Substitutions in a minibinder directed at an ImmA/IrrE family metallo-endopeptidase

The target was an ImmA/IrrE family metallo-endopeptidase from Lactobacillaceae.

Target sequence: MYNTQMNDVVDWLLKLCKNLNIKVTLSPSWLSNWPSRSLASLRLIYYNPNWNPRYELPISLAHEMGHVITESPDYNQLNSEVFNLKVEDAADVIAIQLILKYINLHDLHFETETQLAETFAIPYYMLHDLDLVVKHQEQLKLLTNSTEFSNEGLFSLSM

Starting binder sequence: MSDDEQNLIELLENMAEDYTAAQAEPLVNFLNDIIDAYEKQGMDPKEAKIVKRMKELVEALEEGADEKEIIKLIKKAGKVVASN

Modelled complex:
């Protein structure tokens, strides 16, 4: 079920795109089965807000943002402010980090990673990356005891 | 073919299949963003052909060409992107 929180996540992601100098064009008349797409080297996203099921819009937008971010200098800034994590699909990891950043900024709590993944429609193929990012953030907190690090990293890059 | 070229082909195919006059303004904005990005970073000969077709499409959109003409021009641009 799409809800008000999903709208808030999309709005936050679109605002972040503006701060990251990623141009997003909305297609209000696109068919509900046409996926959003990015032209990563051009820092452009063509976003379909009519996508069905609409509850996938936050993770799908974050995924397209991940493609743009991994091809830009912003990627090096973001990566240096997170524990040195080696992953095979950097765009998927960035998408997950964006969703987790929203969760942290809005003080949302989940009992399990499964509940988190279901809430944000994180697809099955990303669950390994989700687990890695969650464990990395927890380990970093134990070493530095700093929530400021996780927040400033993403916003510093966008500023 | 690059990932961007494959995605651009898909975008243009979707636009041709689903085009209505309501999409004219967002399409002009998106095409101009692509044109501007290519012109700023520099273009190889294929990219220059793509930009030329996109400029023709923008002109037609701004002049109020009918939907059949716009769809034809979108497909023409897609053929250039798909070419070797």
């Amino acid at each position: 079920m799409y809800n008000t929180q999903m709208n808030d996540v999309v709005d936050w992601l679109l605002k972040l795109c503006k701060n990251l100098n990623i141009k997003v064009t909305l297609s209000p008349s696109w068919l509900s089965n046409w996926p959003s797409r990015s032209l990563a080297s051009l820092r452009l996203i063509y976003y379909n807000p009519n996508w069905n099921p609409r509850y996938e819009l936050p993770i799908s937008l974050a995924h397209e943002m991940g493609h743009v971010i991994t091809e830009s200098p912003d990627y090096n800034q973001l990566n240096s402010e997170v524990f040195n994590l080696k992953v095979e699909d950097a765009a998927d990891v960035i998408a997950i980090q964006l969703i987790l950043k929203y969760i942290n900024l809005h003080d949302l709590h989940f009992e399990t990673e499964t509940q988190l993944a279901e809430t944000f429609a994180i697809p099955y193929y990303m669950l390994h990356d989700l687990d890695l990012v969650v464990k990395h953030q927890e380990q970093l907190k134990l070493l530095t005891n700093s929530t400021e690090f996780s927040n400033e990293g993403l916003f510093s890059l966008s500023m | 073919m690059s990932d961007d070229e494959q995605n651009l082909i898909e975008l243009l195919e979707n636009m041709a299949e689903d085009y209505t006059a309501a999409q004219a303004e967002p399409l002009v904005n998106f095409l101009n963003d692509i044109i501007d990005a290519y012109e700023k970073q520099g273009m190889d000969p294929k990219e220059a052909k793509i930009v030329k077709r996109m400029k023709e499409l923008v002109e037609a959109l701004e002049e109020g060409a009918d939907e059949k003409e716009i769809i034809k021009l979108i497909k023409k641009a897609g053929k250039v992107v798909a070419s070797n």

All structures and binding outcomes described here were predicted by computation, not measured.

The first variant was Asp4Arg/Glu10Gly. In the binder's first helix, Asp4 had rested against target Leu39 and hydrogen-bonded to the backbone of Ala40 and Ser41 and to the Ser41 side chain, while Glu10 had formed a salt bridge with target Arg37. With the starting design as reference, predicted affinity decreased sharply. The binder could not be placed reliably, possibly because both polar anchors had gone, and the starting sequence remained the working design.

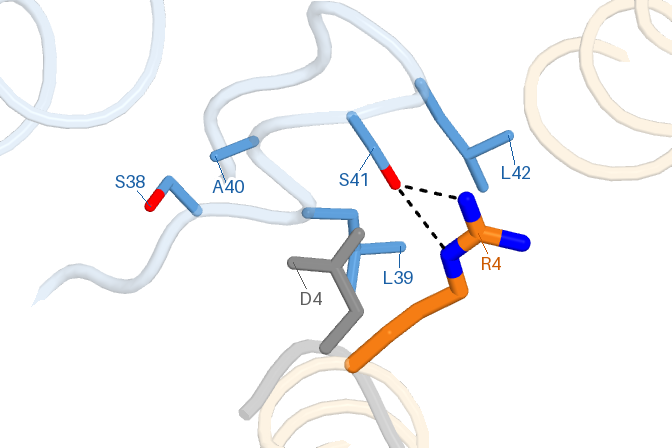
Asp4Arg beside target Ser38 to Leu42, with the old side chain in gray, the new one in orange and target residues in blue. These views use one predicted model apiece and draw its polar contacts as dashes; a bond that most other predictions lack is treated as absent in the text.

Glu17Lys/Asp33Met replaced Glu17, which had grazed target Trp34, and Asp33 in the second helix, which had contacted target Leu44 and formed a salt bridge with Lys23. Due to this pair, the modelled interaction was undermined. Lys17 made no lasting contact, and Met33 lay against target Lys23 and Thr25. Binder Leu8 and Met15 also lost contact with target Leu39 and Tyr46, respectively. Methionine cannot pair with a lysine's charge, which may have contributed.

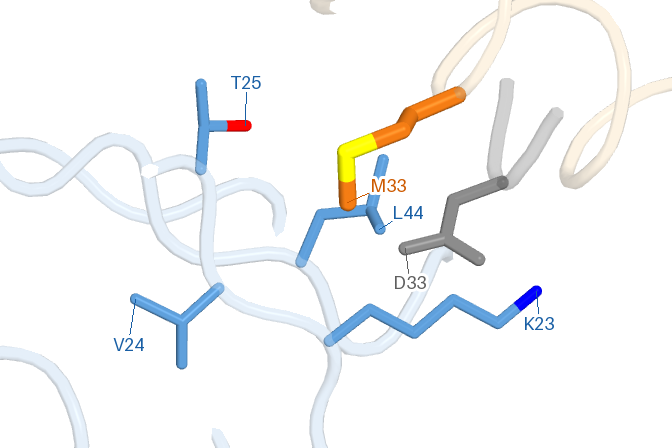
Asp33Met with target Lys23, Val24, Thr25 and Leu44.

Glu17Trp/Tyr38Asn altered the same peripheral glutamate along with Tyr38, a second-helix residue that had leaned on target Leu42. The pair seemed to leave predicted affinity far lower. No dependable complex emerged. A small polar asparagine would probably cover the leucine poorly, although the bulky tryptophan could also have interfered.

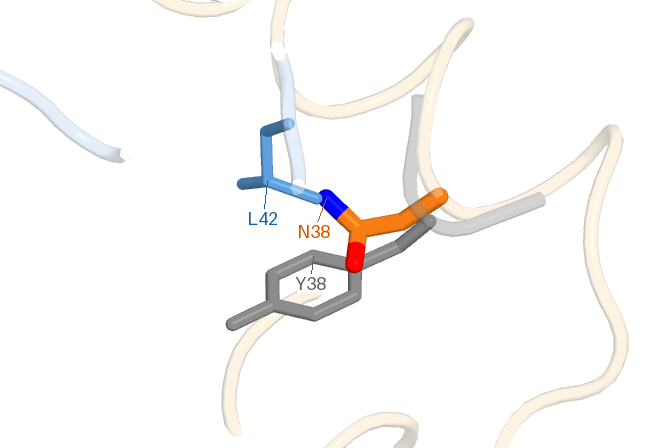
Tyr38Asn near target Leu42, overlaid on the working design's pose.

Asp4Leu/Glu10Asp revisited the binder residues that bonded to target Ala40, Ser41 and Arg37. With these substitutions applied, computed binding was greatly reduced. Leu4 touched target Leu39 and Leu42 but made none of the hydrogen bonds, Asp10 scarcely reached target Arg37, and binder Leu8 slipped off Leu39. Added hydrophobic contact apparently did not make up for the lost polar bonds, and aspartate was perhaps too short to keep the salt bridge.

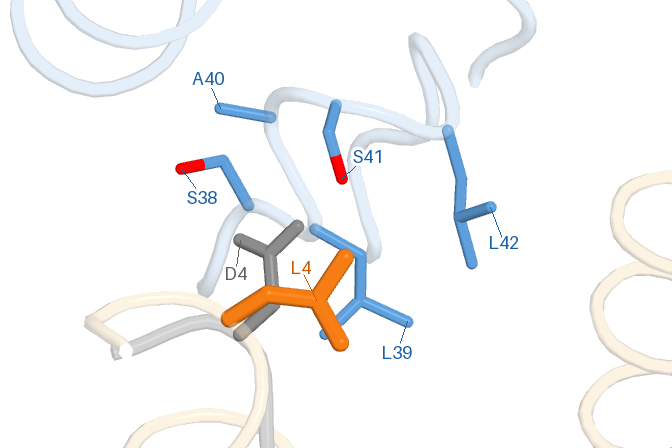
Asp4Leu with target Ser38 to Leu42.

Thr20His/Tyr38Ser changed a loop threonine with no stable target contact and the tyrosine on target Leu42. In terms of predicted binding, this variant was severely impaired. Its position on the target was uncertain. Since Thr20 had made little contact, loss of the tyrosine's packing surface was the likelier cause.

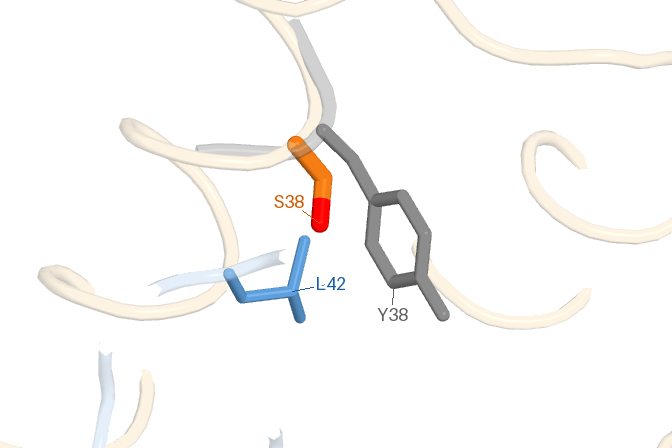
Tyr38Ser near target Leu42, overlaid on the working design's pose.

Asp4Thr/Leu8Arg replaced two residues that had both lain against target Leu39, including the hydrogen-bonding aspartate. Following this change, modelled binding was much reduced. The binder adopted a different pose, in which Thr4 had no steady partner and Arg8 only brushed target Phe83. Removing the aspartate while placing a charge beside a leucine plausibly disfavored the original arrangement.

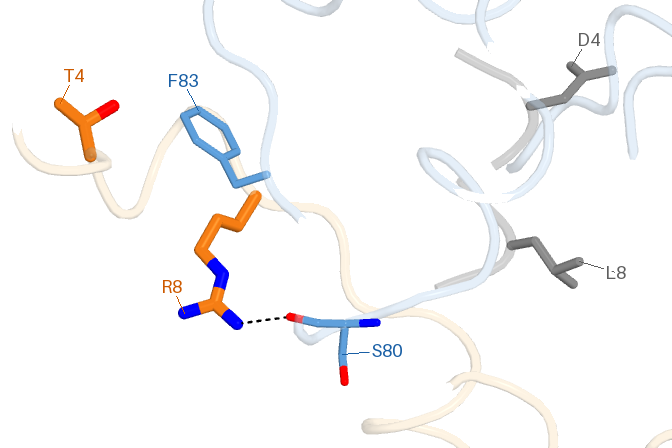
Asp4Thr/Leu8Arg with target Ser80 and Phe83, the earlier binder overlaid on the new pose.

Asp3Arg/Met15His changed two first-helix residues: Asp3, which had no steady partner, and Met15, which had contacted target Tyr46. Relative to the working design, predicted affinity increased. Arg3 hydrogen-bonded to target Ser38 and His67, lay against that histidine and formed a salt bridge with Glu64. His15 settled against target Trp30 and Trp34. The long cationic side chain appeared to extend the interface, and the histidine ring may have suited the tryptophans, but their contributions could not be separated. Both substitutions entered the working design.

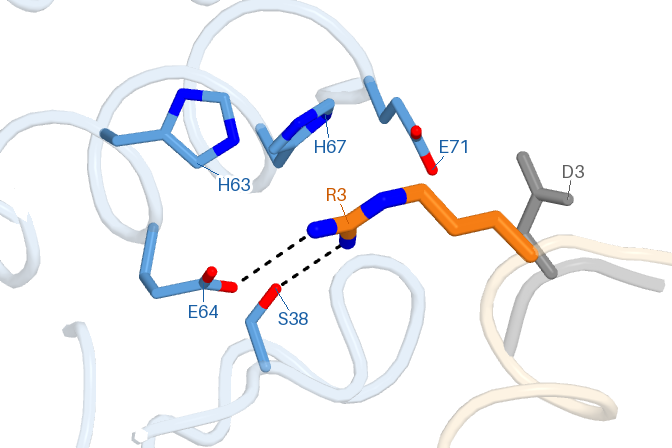
Asp3Arg with target Ser38, His63, Glu64, His67 and Glu71.

Glu10Tyr/Asp33Val replaced the salt-bridge partners of target Arg37 and Lys23; binder Asp33 had by then also hydrogen-bonded to target Thr25. Owing to these substitutions, the computed interaction was badly undermined. No reliable pose was found, consistent with a need for acidic partners opposite one or both basic residues.

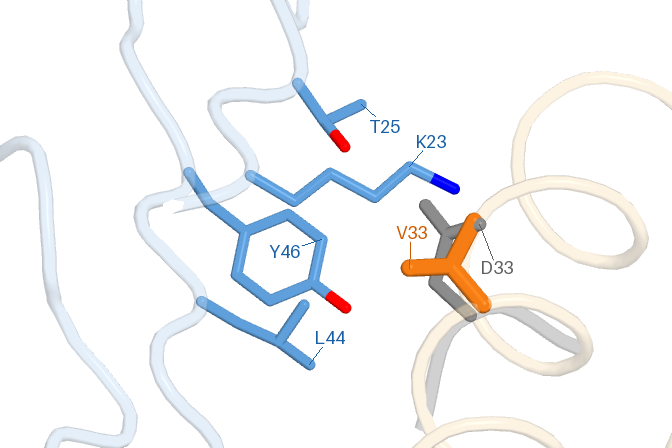
Asp33Val with target Lys23, Thr25, Leu44 and Tyr46, overlaid on the working design's pose.

Leu8Phe/Tyr38Asp altered the residues lying on target Leu39 and Leu42, respectively. It appeared to leave expected affinity far lower. The model gave no trustworthy arrangement of the two chains. A carboxylate would be a poor neighbor for Leu42, and phenylalanine may have crowded Leu39.

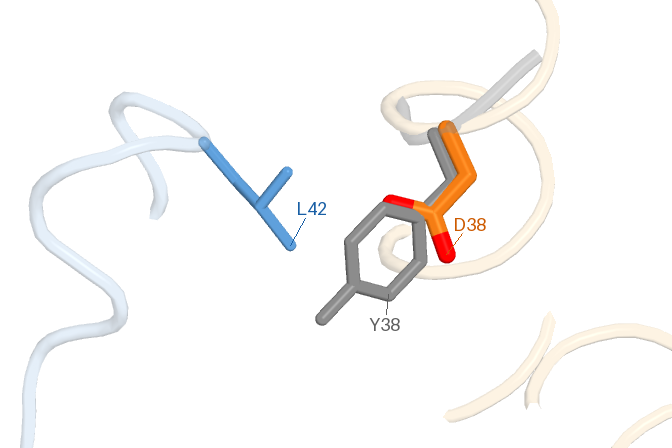
Tyr38Asp near target Leu42, overlaid on the working design's pose.

Ala37Arg/Tyr38His changed adjacent residues that had both touched target Leu42. With the pair in place, binding was predicted to be greatly reduced. The binder again had no well-defined placement, suggesting that this hydrophobic spot tolerated charged or more polar partners poorly.

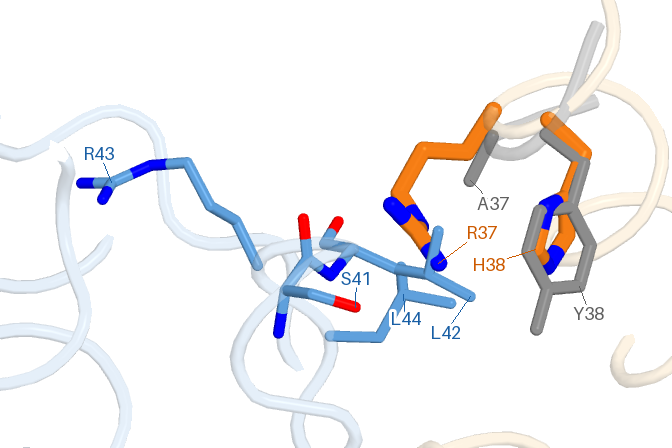
Ala37Arg/Tyr38His with target Ser41 to Leu44, overlaid on the working design's pose.

Ile34Leu/Tyr38Ile replaced Ile34, which had spanned target Leu39 and Leu44, and the tyrosine on target Leu42. In predicted binding, the variant was essentially unchanged, and it was not carried forward. Leu34 kept only the Leu44 contact, while Ile38 still covered Leu42. Packing against target Arg37 passed from binder Leu11 to Glu10. Given the results with asparagine, serine, aspartate and histidine, position 38 seemed to need hydrophobic bulk more than an aromatic ring.

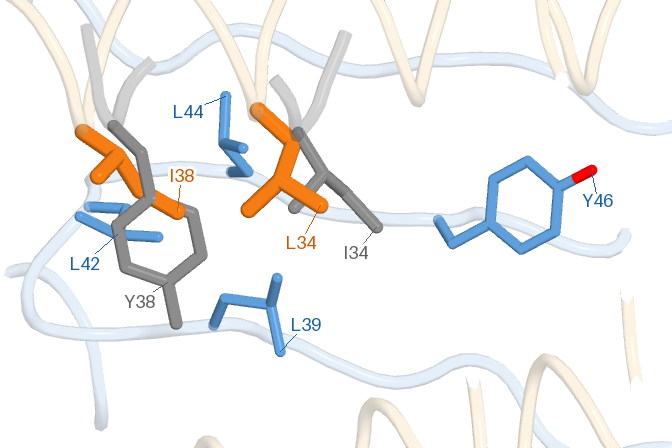
Ile34Leu/Tyr38Ile with target Leu39, Leu42, Leu44 and Tyr46.

Asp4Phe/Gln41Asn replaced Asp4, still bonded to target Ala40 and Ser41 though near the like charge of Glu71, and binder Gln41, which had skimmed target Ser41 and Leu42. Following these substitutions, modelled binding was sharply reduced. No credible pose remained. The aspartate's hydrogen bonds probably outweighed any repulsion, as variants with arginine, leucine, threonine or phenylalanine there all fared badly, though each carried a second change.

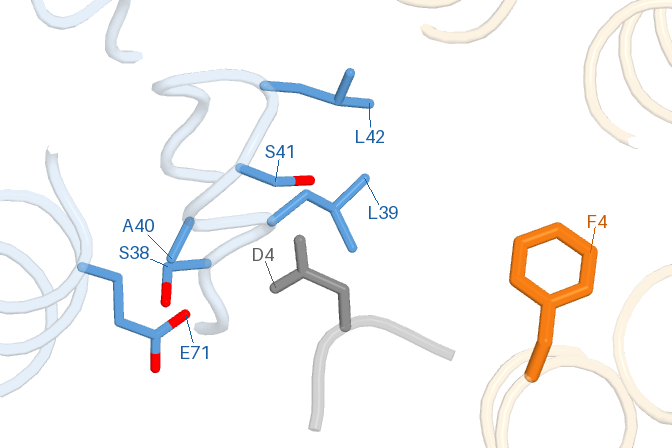
Asp4Phe with target Ser38 to Leu42 and Glu71, overlaid on the working design's pose.

Leu11Val/Asn29Glu changed Leu11 in the first helix, which had contacted target Trp30, Arg37 and Tyr46, and Asn29 in the second, which had no lasting contact. Compared with the working design, predicted affinity increased. Val11 retained Arg37 and Tyr46, Glu29 lightly touched target Val24 and Thr25, and binder Gln23 gained contact with target Trp30. The smaller valine may have let neighboring residues settle differently, but the contacts did not clearly explain the gain. Both substitutions joined the working design.

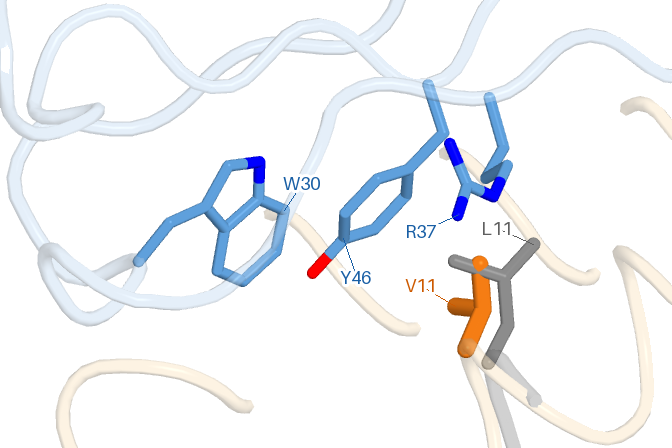
Leu11Val with target Trp30, Arg37 and Tyr46.

Leu27Asp/Phe30Tyr altered the second helix, where Leu27 had grazed target Trp30 and Phe30 had rested on target Thr25, Leu39 and Tyr46. Due to the pair, the predicted interaction was strongly undermined. The complex could not be modelled with confidence. Burying a hydroxyl in this largely nonpolar patch may have been costly, or the new charge may have disturbed the binder's own packing.

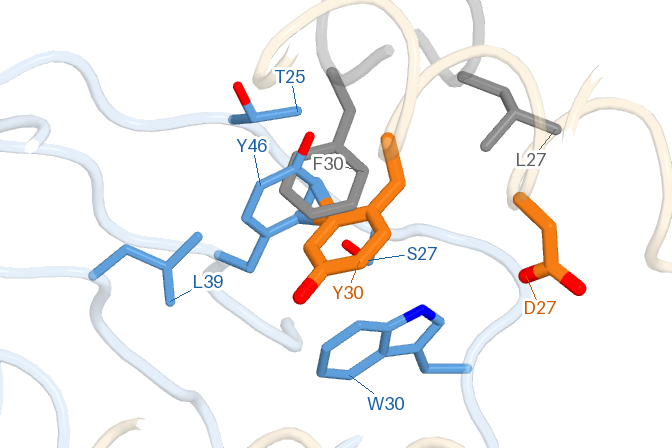
Leu27Asp/Phe30Tyr with target Thr25, Ser27, Trp30, Leu39 and Tyr46.

His15Leu/Glu29Lys replaced His15, which by then touched target Trp30, Trp34 and Tyr46 and hydrogen-bonded to that tyrosine, and Glu29, which had brushed target Val24 and Thr25. This seemed to leave computed affinity lower. Leu15 contacted only target Pro28, Lys29 had no steady partner, and binder Gln23 and Pro26 lost contact with target Trp30. The aromatic cluster probably suited a ring capable of hydrogen bonding better than leucine or the original methionine, although the charge reversal could have contributed.

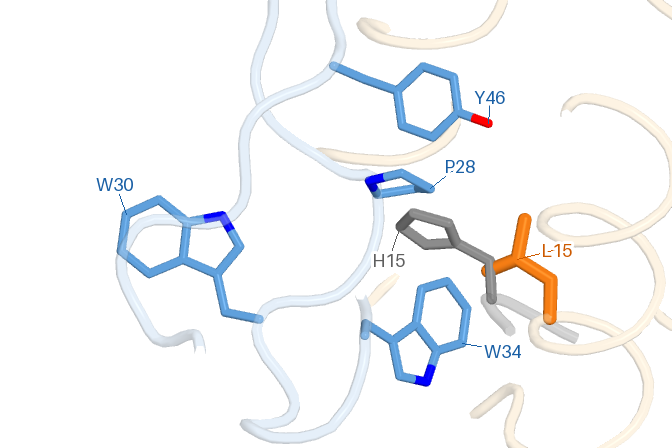
His15Leu with target Pro28, Trp30, Trp34 and Tyr46.

Ala22Thr/Phe30Ile changed Ala22, in marginal contact with target Ser29, and the phenylalanine on target Thr25, Leu39 and Tyr46. With both applied, expected binding was greatly reduced. No convincing placement was obtained. Together with the tyrosine variant, this suggested a preference for a flat, nonpolar ring at binder position 30, though neither variant isolated it.

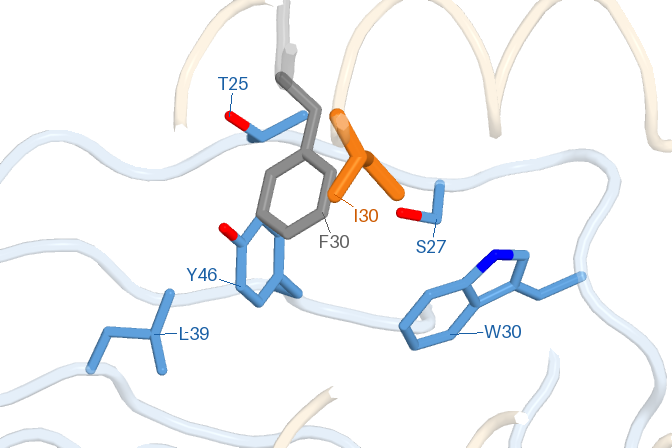
Phe30Ile with target Thr25, Ser27, Trp30, Leu39 and Tyr46.

The best design overall carried Asp3Arg/Leu11Val/Met15His/Asn29Glu. It was predicted to bind far better than the starting design, with a confidently modelled interface.

Final binder sequence: MSRDEQNLIEVLENHAEDYTAAQAEPLVEFLNDIIDAYEKQGMDPKEAKIVKRMKELVEALEEGADEKEIIKLIKKAGKVVASN

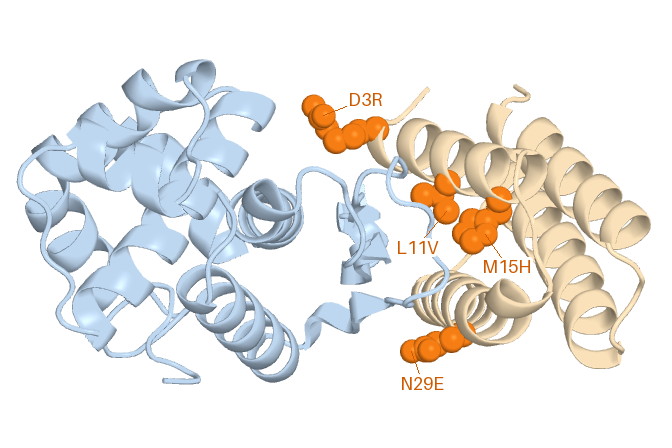
The final complex, with the target in pale blue, the binder in pale orange and side chains that differ from the start as orange spheres.

The predictions favored a binder with polar anchors around a hydrophobic center, although paired substitutions left each preference an inference. The anchors were Asp4 for target Ala40 and Ser41, Glu10 for target Arg37 and Asp33 for target Lys23. Binder Arg3 reached target His67 and a glutamate, initially Glu64 but Glu88 in the final model. The center called for Phe30 on target Thr25, Leu39 and Tyr46, and for hydrophobic side chains at binder positions 8, 34, 37 and 38 against target Leu39, Leu42 and Leu44. Histidine at position 15 suited target Trp30, Trp34 and Tyr46, and a compact Val11 was favored in combination with Glu29. The predictions argued against replacing the acidic anchors, shortening Glu10, exchanging Phe30 for tyrosine or isoleucine, and setting small polar or charged side chains against target Leu42.